# Mutating a minibinder against a bacterial alpha/beta hydrolase

The target was a bacterial alpha/beta hydrolase, or possibly one domain of it.

Target sequence: MQQSTVILVPGLGDSGPQHWQTLWQQHHPSFERVKQEDWDTPNCDDWVEVLQDAVQQYKPNQVVLVAHSLACIAVTFWAQKYKTSIKGALLVAPADTEAASFPKGVTGFAPIPMEKLPFKSVLVSSSNDSYISAKRAQQLARAWGSQYVNLGLAGHINSTSGYGRWDEGLELLRSLCGTTRL

Starting minibinder: QLSAYGYYASPSFFQGLSREQFEQREKNAKAMIAKAKEKAKNGEIPQEKVEMFEAILETQKTGYEQWEAAQ

In silico complex, binder last:
Amino acid sequence: MQQSTVILVPGLGDSGPQHWQTLWQQHHPSFERVKQEDWDTPNCDDWVEVLQDAVQQYKPNQVVLVAHSLACIAVTFWAQKYKTSIKGALLVAPADTEAASFPKGVTGFAPIPMEKLPFKSVLVSSSNDSYISAKRAQQLARAWGSQYVNLGLAGHINSTSGYGRWDEGLELLRSLCGTTRL
Amino acid sequence: QLSAYGYYASPSFFQGLSREQFEQREKNAKAMIAKAKEKAKNGEIPQEKVEMFEAILETQKTGYEQWEAAQ
């Protein structure tokens, strides 16, 4: 039985106590979680190196990354730099760092890499996400080679989306892990 | 009437959702639509975007009800 190591990768501002990533970690204590030094004025190179430090503790073929928002973009820069063929990635609500409305104080997350990821991935999108259009999310999925999943009206797929533990997201994760159990 | 081909109306989208969980998502989507209506009234977004959001939610509701009835 091949074991998967799930690594949660929170986005800008970290993930608060009602965020599905935090609730997943509470329910699945074996999930790892990246801890960034600066959640509020992030630099991409810094975020990429912390992600690499977390991933390299495990065999690549065991690692599944679960990223939200800005962290999705960090994963693509990490993949561009290190080219590690991990087991897979769940990329939830990627933020469009190239949008004119994107917050200031975030450095090095553009231009977004538009190349195929060296691993399986699922991009989960929302039609009313204020950080990315559905059209742009589909464009990213095509470029990255991700399976595209749109949840309809899920906002930014964060704590204010009201998803709680987000059980259907866990089913997507189970599929990436190749198991019915986490 | 909206297309039945939306990802958010497919059986794989609904697998693993209880009725209660879907109703909570519907409630949250309605609150988001209410906010979008206020923005459209203020000219911050086009009214057509509100109509699109309403159509997406209705497609999702119809899809869930059909999927649930087929179980």

Every structure and effect described here was predicted, and nothing was measured.

## 1. Positions 24 and 53

The first mutant put serine in place of the binder's Gln24, which grazed target Gly162, and tyrosine in place of Phe53, which rested against target Asn128 and Leu153. Predicted affinity roughly matched that of the template (the best design so far, here the starting one), which was kept. Ser24 had no consistent partner, while Tyr53 retained both contacts, suggesting room for a hydroxyl on the ring.

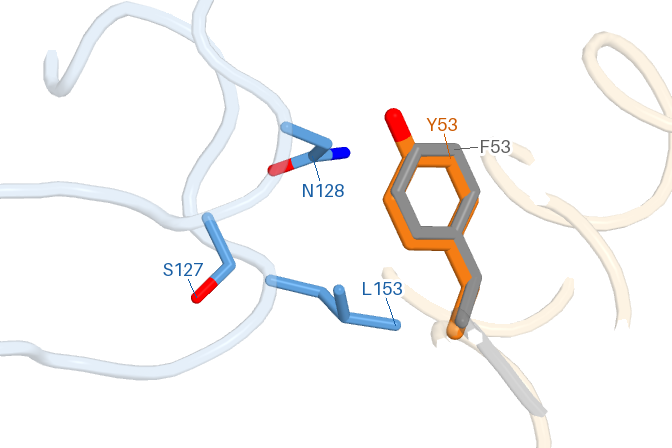
Tyrosine in place of Phe53 near target Ser127, Asn128 and Leu153, with old side chains gray, new ones orange and target residues blue. Only one of the repeated predictions is pictured each time, with dashes for its possible hydrogen bonds; some don't hold up in repeat predictions, and the text doesn't count them.

## 2. Positions 8 and 56

Glutamate went in place of the binder's loop residue Tyr8, which touched target Gly152, and tyrosine in place of Ile56, which met Gly152 and Leu153 from helix 2. Introducing the pair lowered predicted affinity. No reliable binding arrangement emerged, and either the new charge or the bulkier ring could have been responsible.

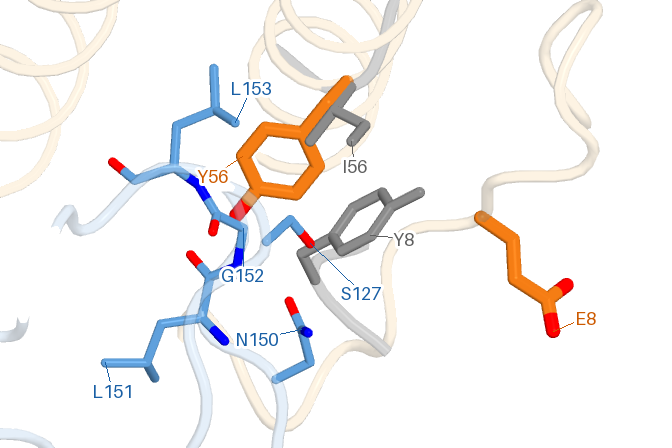
Glutamate in place of Tyr8 and tyrosine in place of Ile56, overlaid on the template's pose near target Asn150 to Leu153.

## 3. Positions 17 and 56

This mutant had isoleucine in place of Leu17, a loop residue lying against target Glu168, and asparagine in place of Ile56, beside target Gly152 and Leu153. The calculations indicated that they disfavored complex formation, and the binder could not be placed with confidence. An amide probably suited Leu153 poorly, though the two mutations could not be separated.

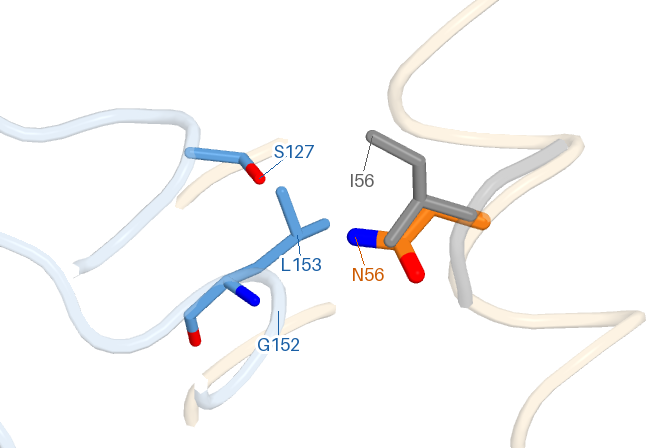
Asparagine in place of Ile56, overlaid on the template's pose near target Ser127, Gly152 and Leu153.

## 4. Position 53

The only mutation was glutamine in place of Phe53, the helix 2 ring against target Asn128 and Leu153. Predicted affinity decreased relative to the template, with no dependable docking. Leu153 likely needed a hydrophobic neighbor, since burying an amide against it would cost hydrogen bonds to water.

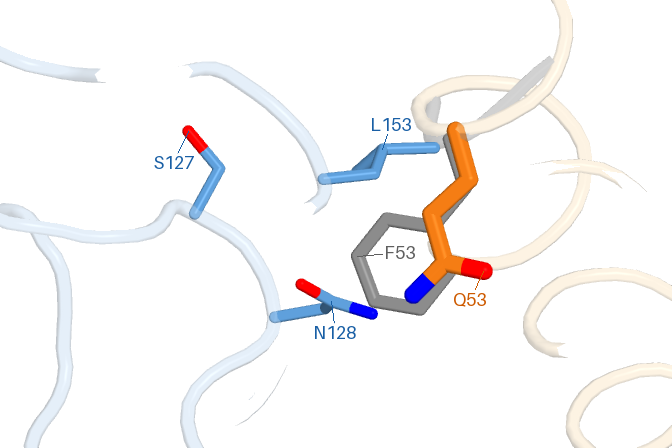
Glutamine in place of Phe53, overlaid on the template's pose near target Ser127, Asn128 and Leu153.

## 5. Positions 13 and 28

Methionine went in place of Phe13, a loop residue touching target Leu151, and tyrosine in place of Asn28, which hydrogen-bonded from helix 1 to the backbone of target Ser161. Introducing both raised predicted affinity greatly, and this mutant became the template.

Met13 stayed against Leu151, Tyr28 lay across Ser161 and Gly162, and the binder's Tyr7 took over the Gly152 contact from Tyr8. A flexible methionine may have fitted better, or the ring at 28 may have buried more surface; neither could be credited alone.

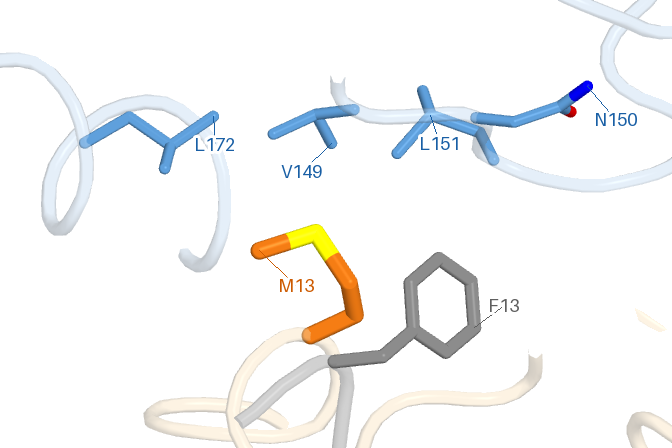
Methionine in place of Phe13, near target Val149, Asn150, Leu151 and Leu172.

## 6. Positions 13 and 28

Phenylalanine returned in place of Met13, next to target Leu151, and arginine went in place of Tyr28, next to Ser161 and Gly162. The calculations indicated that this strongly disfavored complex formation.

The binder moved, with Phe13 now meeting Asn150 and Arg28 meeting Tyr163. Its Tyr7 left Asn150 and Gly152 for Lys135, and its Gln21 lost a hydrogen bond to Asp167. The restored ring, the new charge or both may have dislodged it.

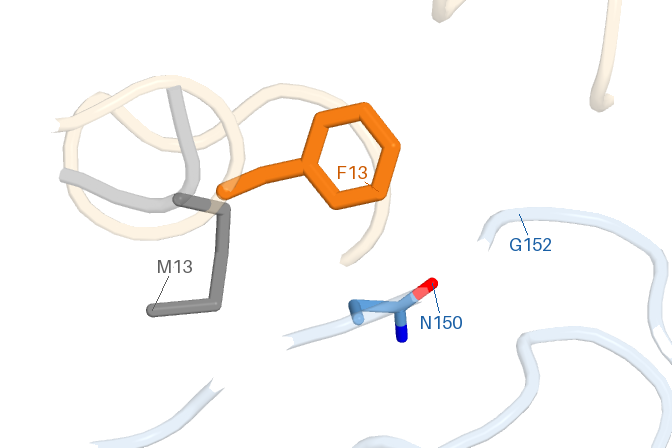
Phenylalanine in place of Met13 near target Asn150 and Gly152, with the old binder overlaid on the new pose.

## 7. Position 53

Next came methionine in place of Phe53, which contacted target Asn128 and Leu153. Predicted affinity increased, making this the template. Met53 kept only the Leu153 contact. Taken with the tyrosine and glutamine results, this suggested that hydrophobic cover for Leu153 mattered more than a ring or a contact with Asn128.

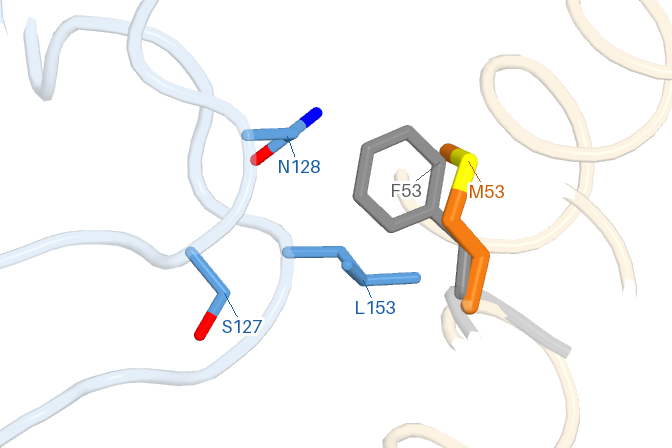
Methionine in place of Phe53, near target Ser127, Asn128 and Leu153.

## 8. Positions 7 and 28

This mutant had phenylalanine in place of Tyr7, which touched target Asn150 and Gly152 and hydrogen-bonded to the Asn150 backbone. It also had lysine in place of Tyr28, which in this template lay against target Leu153, Ala154 and Ser161. Introducing them lowered predicted affinity sharply.

In a displaced complex, Phe7 met Ser127 and Lys28 met Gly162 and Tyr163, while the binder lost its Met13 contact with Leu151 and its Gln21 bond to Asp167. The missing hydroxyl and the added charge were both plausible causes.

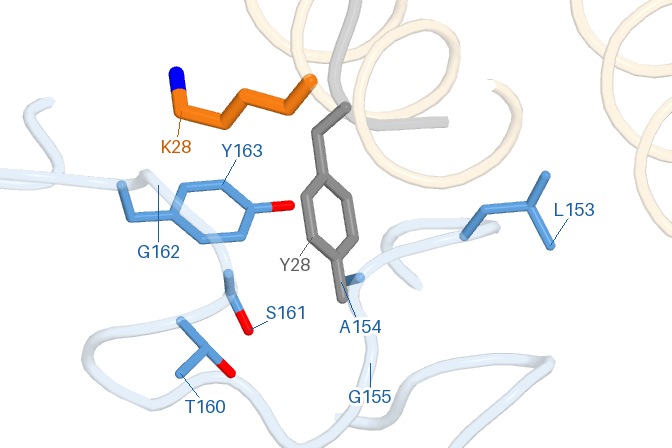
Lysine in place of Tyr28, near target Leu153 to Gly155 and Thr160 to Tyr163.

## 9. Position 60

Asparagine went in place of Gln60, which hydrogen-bonded from helix 2 to the backbone of target Leu151. The calculations indicated that this disfavored complex formation. Asn60 only brushed Leu151 and Gly152, and the binder's Tyr7 also lost its bond to Asn150. One methylene shorter, the amide apparently could no longer reach the backbone.

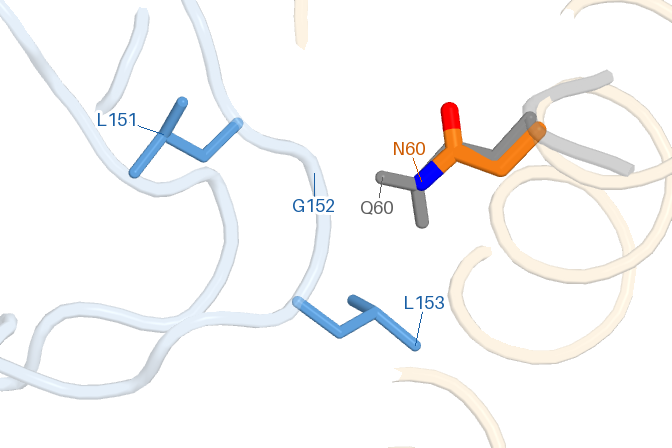
Asparagine in place of Gln60, near target Leu151, Gly152 and Leu153.

## 10. Position 56

Threonine went in place of Ile56, which covered target Gly152 and Leu153. Predicted affinity fell far below the template's. Thr56 reached only Leu153, and the binder slid, losing the Tyr7 bond to Asn150 and the contacts of Met13 with Leu151 and Gln15 with Glu171. Threonine kept isoleucine's branching but was probably too small and polar for this patch.

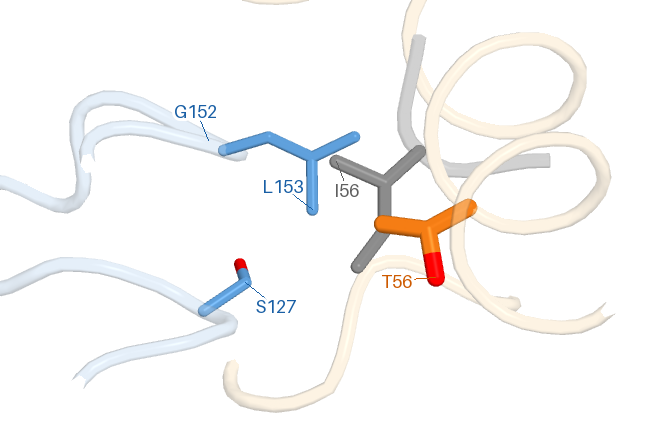
Threonine in place of Ile56, near target Ser127, Gly152 and Leu153.

## 11. Position 16

This mutant had histidine in place of Gly16, a loop residue only just reaching target Asp167 and Glu171. Introducing it lowered predicted affinity greatly.

His16 rested on Glu171, and the binder's Ser10 gained a backbone hydrogen bond with Asn150, but Tyr7 abandoned Asn150 and Gly152 for Ala134. The loop may have needed glycine's small size or backbone freedom, and the new contacts did not appear to compensate.

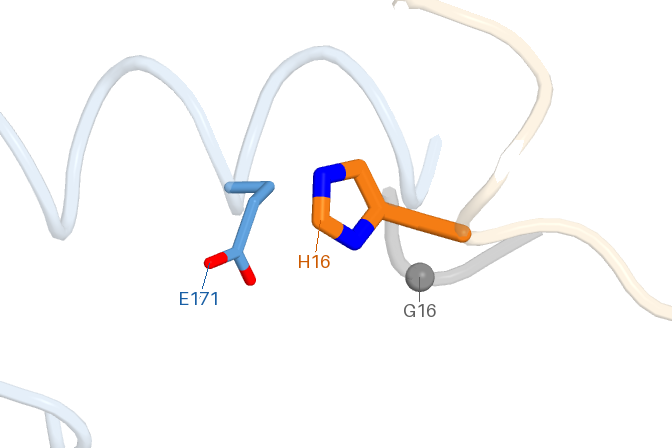
Histidine in place of Gly16, near target Glu171.

## 12. Position 25

Histidine went in place of Arg25, which leaned on target Tyr163 from helix 1 and formed a salt bridge with Glu168. The calculations indicated that this strongly disfavored complex formation, leaving no trustworthy model of the complex. Shorter and mostly neutral, histidine probably could not replace the salt bridge.

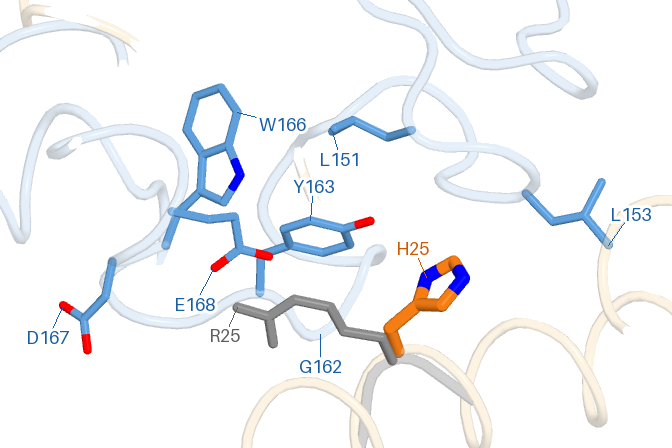
Histidine in place of Arg25, overlaid on the template's pose near target Tyr163, Asp167 and Glu168.

## 13. Positions 15 and 28

Glycine went in place of Gln15, which touched target Glu171, and arginine in place of Tyr28, against target Leu153, Ala154 and Ser161. Predicted affinity decreased steeply.

Gly15 had no lasting contact. Arg28 met Tyr163 and hydrogen-bonded to the Gly162 backbone, but the binder was repositioned, with Tyr7 again leaving Asn150 and Gly152. Every mutant with a positive charge at 28 had moved, which cast suspicion on the charge, although each carried a second mutation.

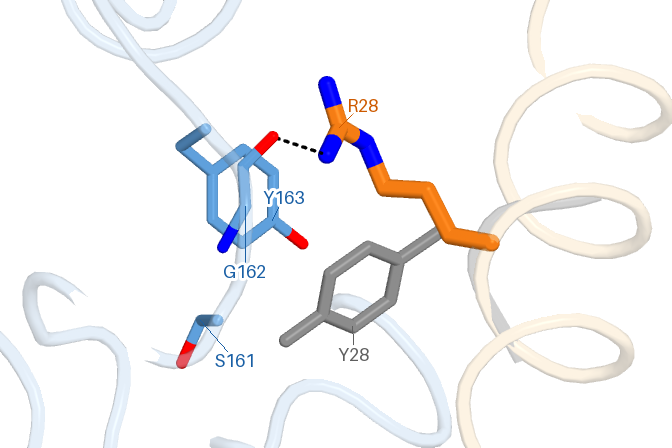
Arginine in place of Tyr28 near target Ser161, Gly162 and Tyr163, with the old binder overlaid on the new pose.

## 14. Position 25

Here glutamine went in place of Arg25, the partner of target Tyr163 and Glu168. Introducing it lowered predicted affinity severely, and the binder's placement became uncertain. Glutamine could donate hydrogen bonds but, like histidine, lacked arginine's reach and steady charge, which Glu168 seemed to require.

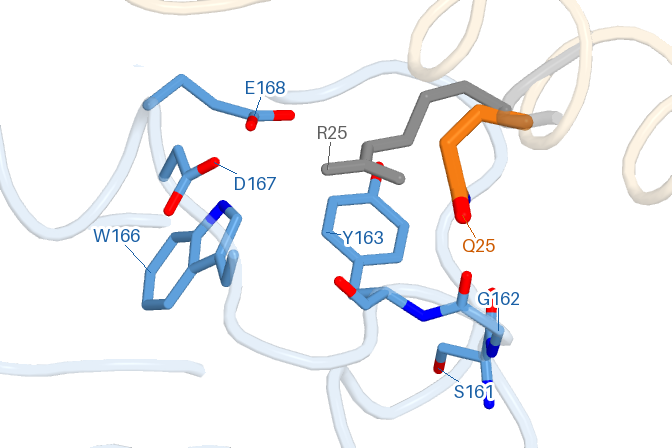
Glutamine in place of Arg25, overlaid on the template's pose near target Tyr163, Asp167 and Glu168.

## 15. Position 28

Leucine went in place of Tyr28, which lay against target Leu153, Ala154 and Ser161. The calculations indicated that this favored complex formation, and it became the template.

Leu28 settled against Gly162 and Tyr163, while the binder's Met32 gained a contact with Leu153 and its Ser12 a hydrogen bond to Gln147. Lysine had reached the same two residues as Leu28, so the benefit may have come from a compact, uncharged side chain that also left room for Met32.

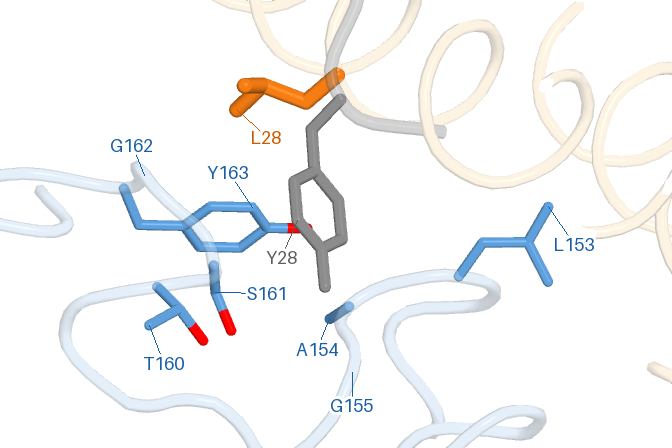
Leucine in place of Tyr28, near target Leu153 to Gly155 and Thr160 to Tyr163.

## 16. Position 12

Alanine went in place of Ser12, the loop residue hydrogen-bonded to target Gln147. Predicted affinity about matched the template's, so serine stayed. Ala12 only skimmed Gln147, Val149 and Leu172. The lost bond evidently added little, perhaps because water could substitute for it.

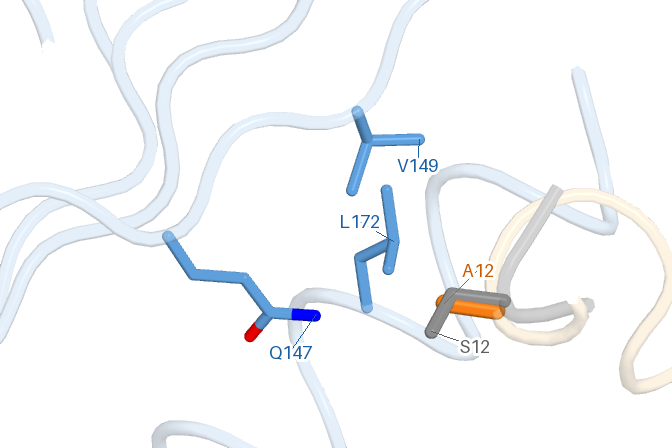
Alanine in place of Ser12, near target Gln147, Val149 and Leu172.

## 17. Position 56

Serine went in place of Ile56, over target Gly152 and Leu153. Introducing it lowered predicted affinity greatly, and no credible bound arrangement was found. Like threonine, serine probably left this patch short of hydrophobic cover.

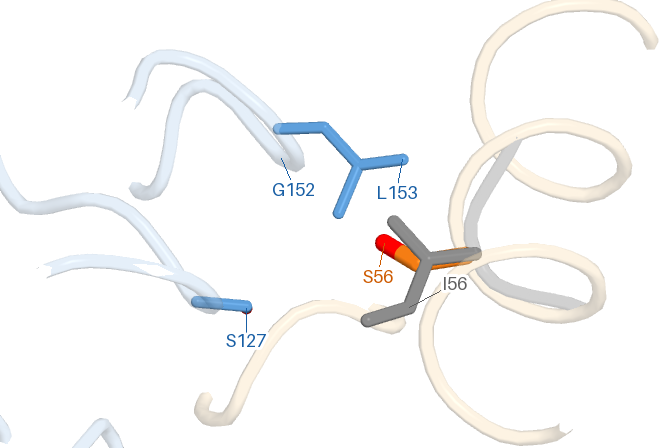
Serine in place of Ile56, overlaid on the template's pose near target Ser127, Gly152 and Leu153.

## The best design and what this target wanted

Mutant 15 was the best overall, with methionine in place of Phe13, leucine in place of Asn28 and methionine in place of Phe53. Its interface was confidently modelled, and its predicted affinity was far above the starting design's.

Final sequence: QLSAYGYYASPSMFQGLSREQFEQREKLAKAMIAKAKEKAKNGEIPQEKVEMMEAILETQKTGYEQWEAAQ

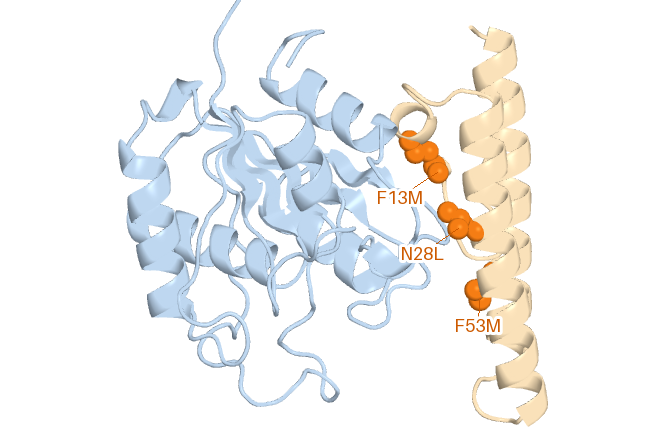
The whole final complex, with the target pale blue, the binder pale orange and side chains that differ from the start as orange spheres.

The predictions favored a hydrophobic cluster around target Leu153, formed by the binder's Ala29, Met32, Ile33, Met53 and Ile56, though the first three were never varied. Methionine did best at 53, and no mutant lacking isoleucine at 56 held up. Leucine was preferred at 28, against target Gly162 and Tyr163. Met13 covered Leu151, but its own contribution was never isolated.

Among polar contacts, the predictions favored Arg25 for target Glu168 and Gln60 for the Leu151 backbone. The best design also kept Tyr7 bonded to the Asn150 and Gly152 backbone and Gln21 bonded to Asp167, whereas the Ser12 bond seemed dispensable.

The predictions argued against glutamine at 53, small polar residues at 56, shorter side chains at 25 or 60, histidine in place of Gly16 and, less certainly, a positive charge at 28.